The starting design was a 69-residue minibinder, modelled with two helices lying against a largely helical surface of phage tail assembly chaperone G from Bacillaceae. All structures and binding effects were computational predictions, with no experimental measurements behind them.

Target sequence: MIKLTLRNPETGKNNTYTETFVSSRHLREVVEFGTKTEKGELNEVEQLDEMITIVASAFSSENVTYDSILDGLSSNKLNETLDGIMTQILGGSDEDDESGKQKAEHTKSH

Starting design: SDKEEILELAEELAPALSRQIKKFIEELEKYKKDGGEGSEEKERKLRSSFRMIFFLFKALIKLLKRFFS

The two are predicted to dock like this:
Amino acid sequence: MIKLTLRNPETGKNNTYTETFVSSRHLREVVEFGTKTEKGELNEVEQLDEMITIVASAFSSENVTYDSILDGLSSNKLNETLDGIMTQILGGSDEDDESGKQKAEHTKSH
Amino acid sequence: SDKEEILELAEELAPALSRQIKKFIEELEKYKKDGGEGSEEKERKLRSSFRMIFFLFKALIKLLKRFFS
């Protein structure tokens, strides 16, 4: 499960979005982002842009968009938040997607 | 099936992690050479480099957990 909280700048209200299924496509995108960044293929602006794009595509909600992510996260928390979500994508269901922790019996069989 | 893809991704991450560790060591040596005079830019670069190590390391660990699950 992946989770993102965005502030609506017009109302100041926070909205939390979750996804319980993260596809292998998103896993590959996160890995490729990491290797491209390490190879120096992306400048800081491009890194941020790719992070936002990957995160937005991982949520099915129409309210999680490139713009809503930029507008809903403070500038000093933006990178930390995006890094956290991309790390959750890498973990797949292992961190908390087993529909709760007692679903660990599914983990041992899967 | 999925294990082959997971291994492929891990094989991409491992050398990337190695290279990033080398970059961090280089940045740390520059910081020490300058006497750590409180340069915010050098400290920020060190933190950014370390965050990338941590990101790559977490990514590799999570892939390995999936591979062995």

The binder's first helix ran along target L27, R28, V31 and E38, forming salt bridges to both charged residues. Its second helix covered target G34, M86 and L90 and reached E44. Each variant was built on the working design, the best one up to that point.

The first variant was E12D/L13Y/L56V. Binder E12 had grazed target V31 and T35, L13 had rested on V31, and L56 had covered G34 and E38. Predicted binding strength shrank sharply, and the edits were dropped. No reliable pose emerged, leaving the cause uncertain, although tyrosine may have been too bulky beside V31.

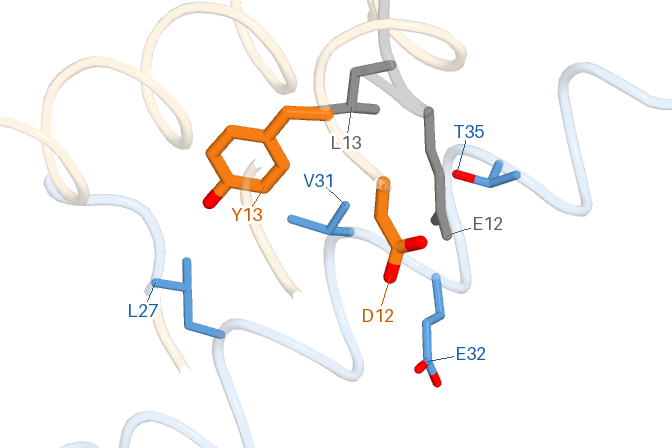
L13Y and E12D near target V31 and T35, with old side chains gray, new ones orange and target residues blue. Dashes in these pictures mark polar contacts in a single prediction; the description keeps to bonds found in a majority of the models.

M52L/F55Q/K62Y replaced binder residues touching target T37, the V30/G34/M86 patch and L90/G91, respectively. Against the working design, it likely lost on binding. The complex could not be placed with confidence; removing an aromatic ring from a nonpolar patch was one plausible cost.

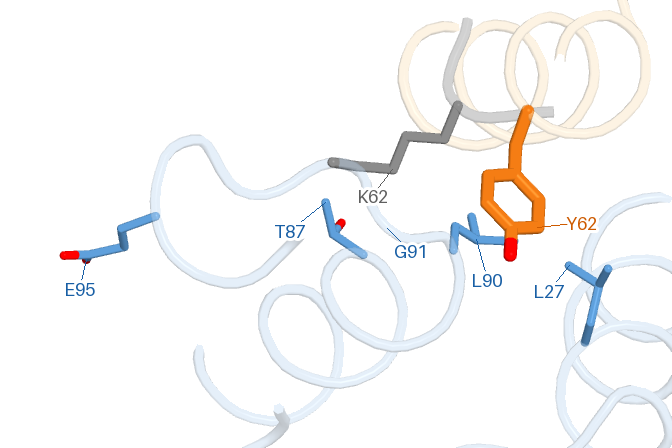
K62Y near target L27, L90 and G91.

L13A/K62Q/R66L altered the binder's contacts with target V31, L90/G91 and L27, respectively. The predicted outcome was an improvement, and this became the working design. A13 and L66 made only light contact, Q62 lay against target L27, and binder A16 met T35. Smaller side chains may have let the helices settle differently, but no single edit could be credited.

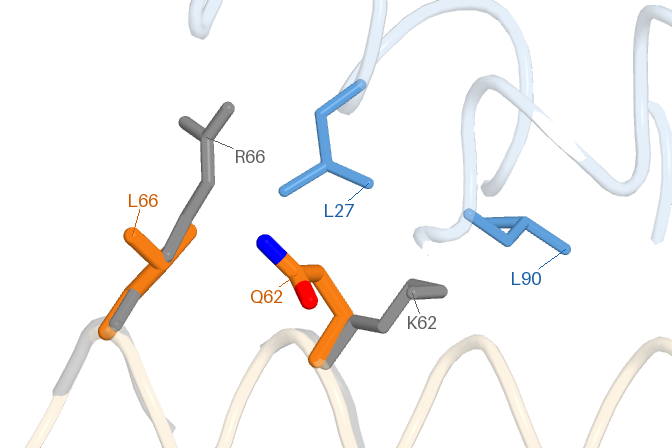
K62Q and R66L near target L27 and L90, with the old binder laid onto the new pose.

F55Y added a hydroxyl to the binder ring that sat among target V30, G34, M86 and L90. The complex was predicted to be tighter, and the edit was kept. Y55 contacted target F33, M51, M86 and L90 and hydrogen-bonded to D83. Tyrosine apparently suited a nonpolar patch with an acidic rim, burying its ring while offering a hydrogen-bond donor.

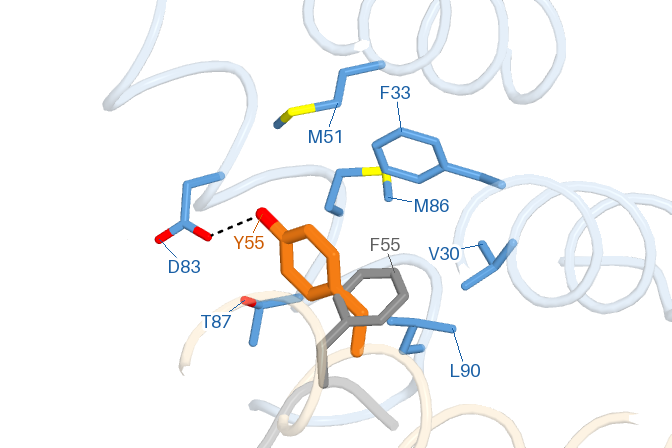
F55Y among target F33, M51, D83, M86 and L90.

Y55Q/K58T replaced that tyrosine and a binder lysine resting on target L90. Modelled with the target, it seemed a far weaker binder and was discarded. No dependable pose was found. Glutamine could still donate a hydrogen bond, but probably could not fill the ring's space.

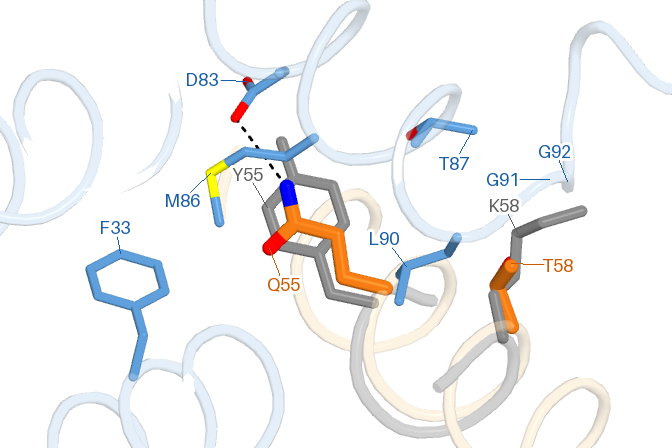
Y55Q and K58T near target F33, D83, M86 and L90.

In Q20L/R51Q, the original glutamine had brushed target E38 and the arginine had lain against target M51. The binder was likely tighter than the working design and replaced it. L20 leaned on target E38, while Q51 hydrogen-bonded to N79 and touched D83. Either leucine's cover over the glutamate's carbon chain or the new hydrogen bond could have helped.

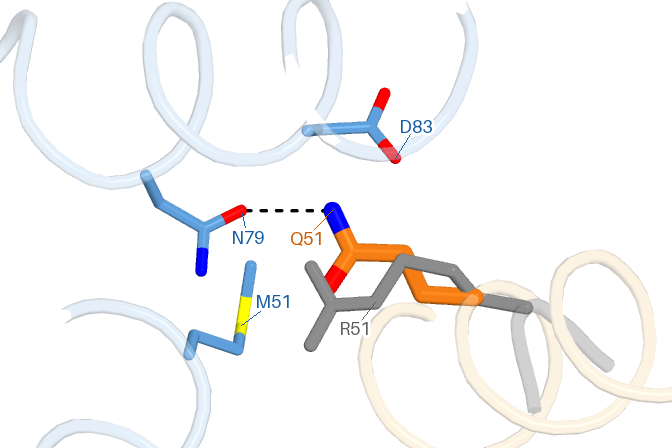
R51Q near target M51, N79 and D83.

L9S/Q51H/Q62M changed binder L9, against target R28 and V31; Q51, against N79 and D83; and Q62, which touched L27 and hydrogen-bonded to the L90 backbone. Computed binding strength fell steeply, and the variant was rejected. S9 scarcely reached the target, H51 bonded to D83 instead of N79, and M62 kept only L27. Loosening at several sites probably added up.

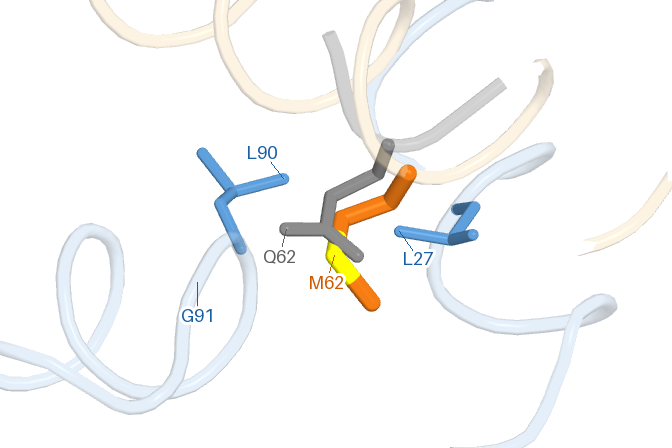
Q62M near target L27, L90 and G91.

E12I/S48L/F54K changed a binder glutamate lying on target V31 and T35, a serine without a steady partner, and a phenylalanine skimming T87. It likely won on binding and became the working design. I12 met target V31, L48 lay against E44, and K54 formed a salt bridge with D83. Isoleucine plausibly matched valine better than a carboxylate had, though the three contributions were not separated.

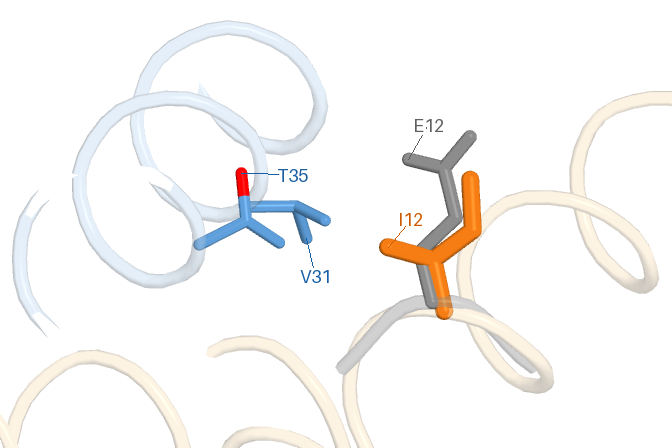
E12I near target V31 and T35.

M52Q/Y55I/L56I altered the centre of the second helix, where binder M52 covered target F33, G34 and T37, Y55 filled its patch, and L56 covered G34. The predicted outcome was a large decline, so none was retained. Q52 and I56 preserved most of the old contacts, but I55 reached only target M86. Losing the ring and hydroxyl was the likeliest explanation.

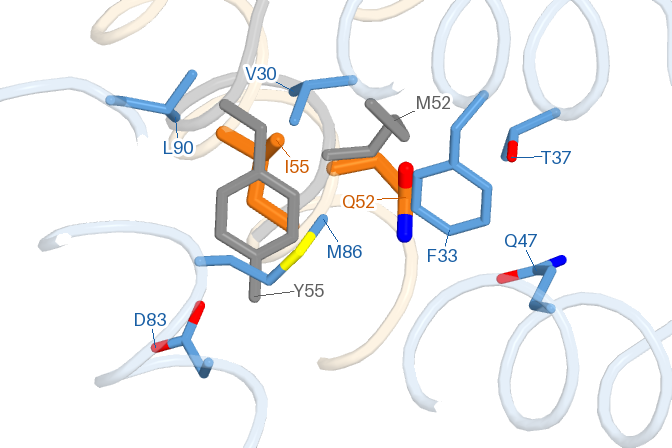
Y55I and M52Q near target F33, T37, D83, M86 and L90.

R44N/M52K replaced the binder arginine paired with target E44 and the methionine over F33, G34 and T37. With these edits, the modelled complex was weaker. N44 had no steady partner, and binder L48 also left target E44. K52 hydrogen-bonded to target Q47 but left G34, which apparently did not repay the lost salt bridge and packing.

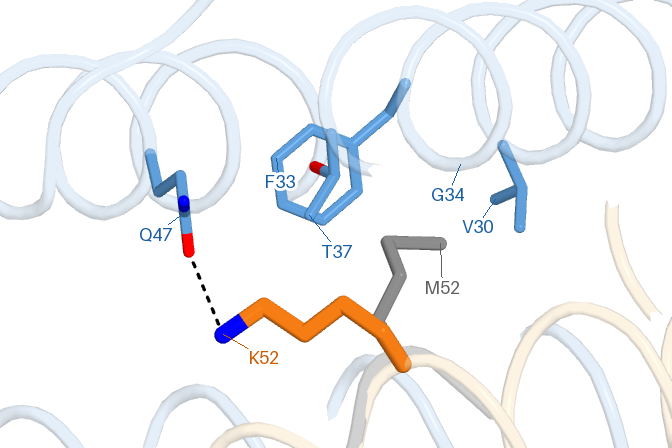
M52K near target F33, G34, T37 and Q47.

R47K exchanged a binder residue only marginally in contact with target N79. In the model it seemed no different as a binder and was not adopted. Lysine kept the charge and the faint contact, as suited a peripheral position. The distant salt bridge from binder E8 to target R28 disappeared without evident cost.

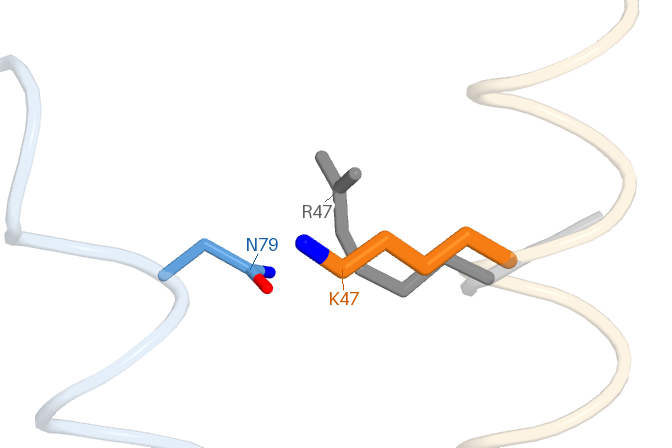
R47K beside target N79.

K58L replaced a binder lysine lying across target T87 and L90. The binder was likely on par with the working design, which was retained. Leucine kept both contacts and added target G92, suggesting that lysine had served mainly through its carbon chain.

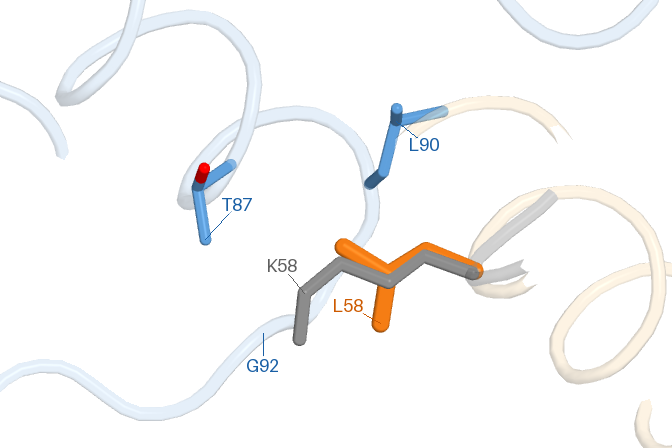
K58L near target T87, L90 and G92.

E5K/Q51W/Q62L changed the binder's salt bridge to target R28, its hydrogen bond to N79, and its contact with L27 and L90. Predicted binding strength shrank. K5 had no steady partner and L62 kept only target L27, while W51 spread over target M51, N79, E80 and D83. That broader contact apparently failed to offset the losses, which included reversing a charge near R28.

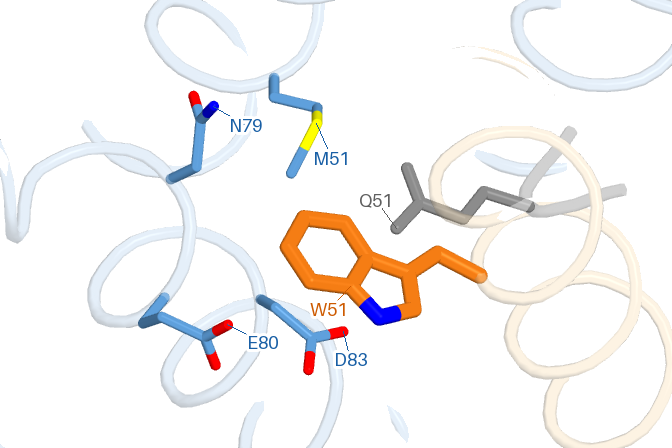
Q51W near target M51, N79, E80 and D83.

Y55R replaced only the binder tyrosine spanning target F33, M51, D83, M86 and L90. Against the working design, it likely lost on binding. Arginine formed a salt bridge with target D83 but gave up F33, and binder K54 lost its own bridge to D83. The site seemed to value an aromatic ring above another positive charge.

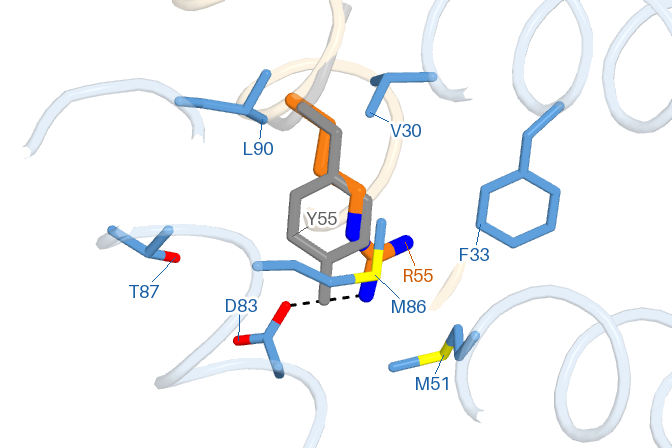
Y55R among target F33, M51, D83, M86 and L90.

R44N/L56W changed the binder's partner for target E44 and the leucine over G34. The computed outcome was a severe decline, with no trustworthy pose. Because R44N had also appeared in a milder loss, suspicion fell on tryptophan, which may have been too large where a target glycine let the helices approach closely.

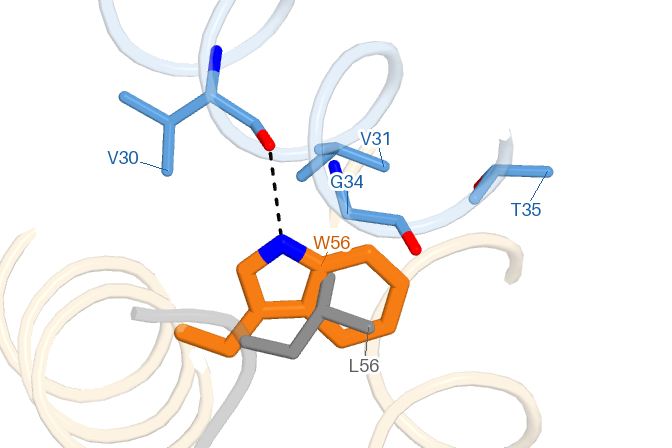
L56W near target V30, V31, G34 and T35.

R19Y replaced a binder arginine that both lay along target E38 and formed a salt bridge with it. The complex was predicted to be weaker. Tyrosine preserved the contact but not the ion pair, indicating that charge probably mattered here.

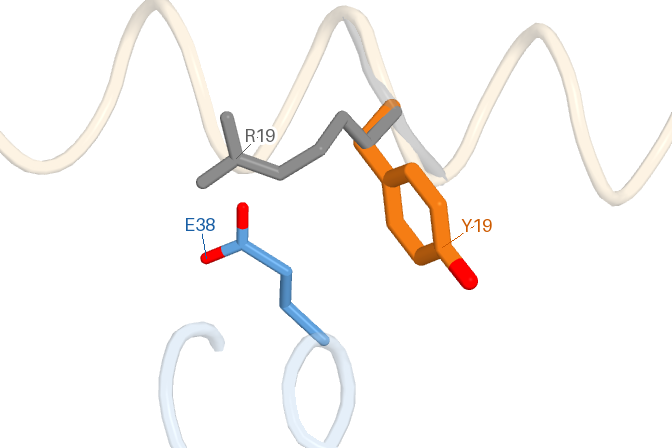
R19Y beside target E38.

Q51R/K54V/K58L altered the binder's hydrogen bond to target N79, its salt bridge to D83, and its contact with T87 and L90. Modelled in complex, it seemed about as strong a binder and was not adopted. R51 returned to target M51, V54 had no steady partner, and L58 touched only L90. The polar contacts at binder positions 51 and 54 therefore appeared dispensable, at least in this combination.

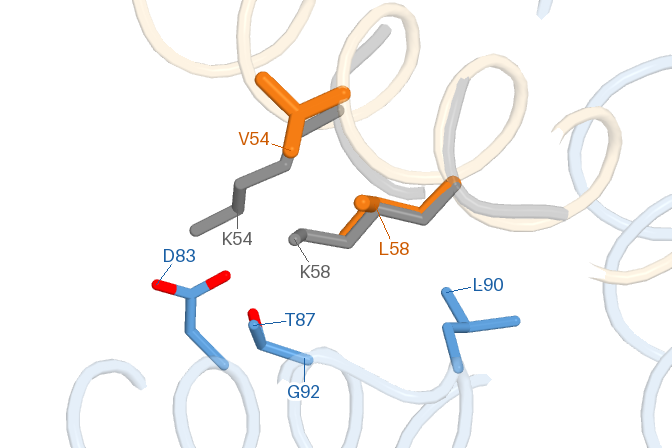
K58L and K54V near target D83, T87 and L90.

The best design overall carried E12I/L13A/Q20L/S48L/R51Q/F54K/F55Y/K62Q/R66L. It had a confidently modelled interface and was predicted to bind far better than the start.

Final design: SDKEEILELAEIAAPALSRLIKKFIEELEKYKKDGGEGSEEKERKLRLSFQMIKYLFKALIQLLKLFFS

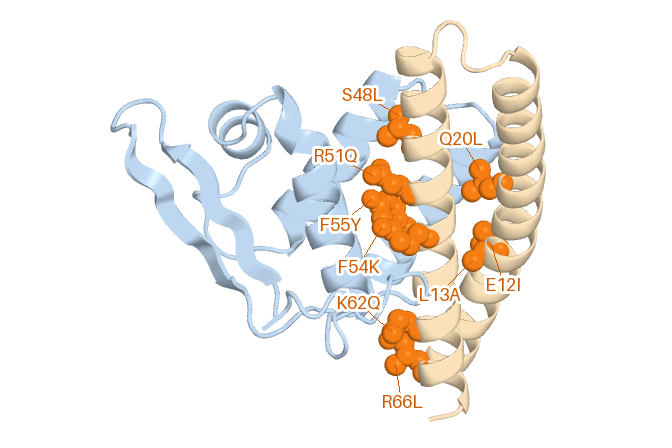
The whole final complex, with the target pale blue, the binder pale orange and side chains that differ from the start as orange spheres.

The predictions most clearly favored tyrosine at binder position 55, with its ring against target F33, M51, M86 and L90 and its hydroxyl at D83, and arginine at 19, paired with target E38. Evidence from combined edits supported nonpolar L9, I12 and a small A13 along target V31, L20 near E38, M52 and L56 over G34, and Q62 between L27 and L90. It also supported keeping binder E5 opposite target R28, and binder R44 and L48 beside target E44. Binder positions 47, 51, 54 and 58 tolerated some substitution. The predictions argued against removing the ring at 55 or the charge at 19 and, more tentatively, against large aromatics at 13 or 56 and polar replacements at 9 or 52.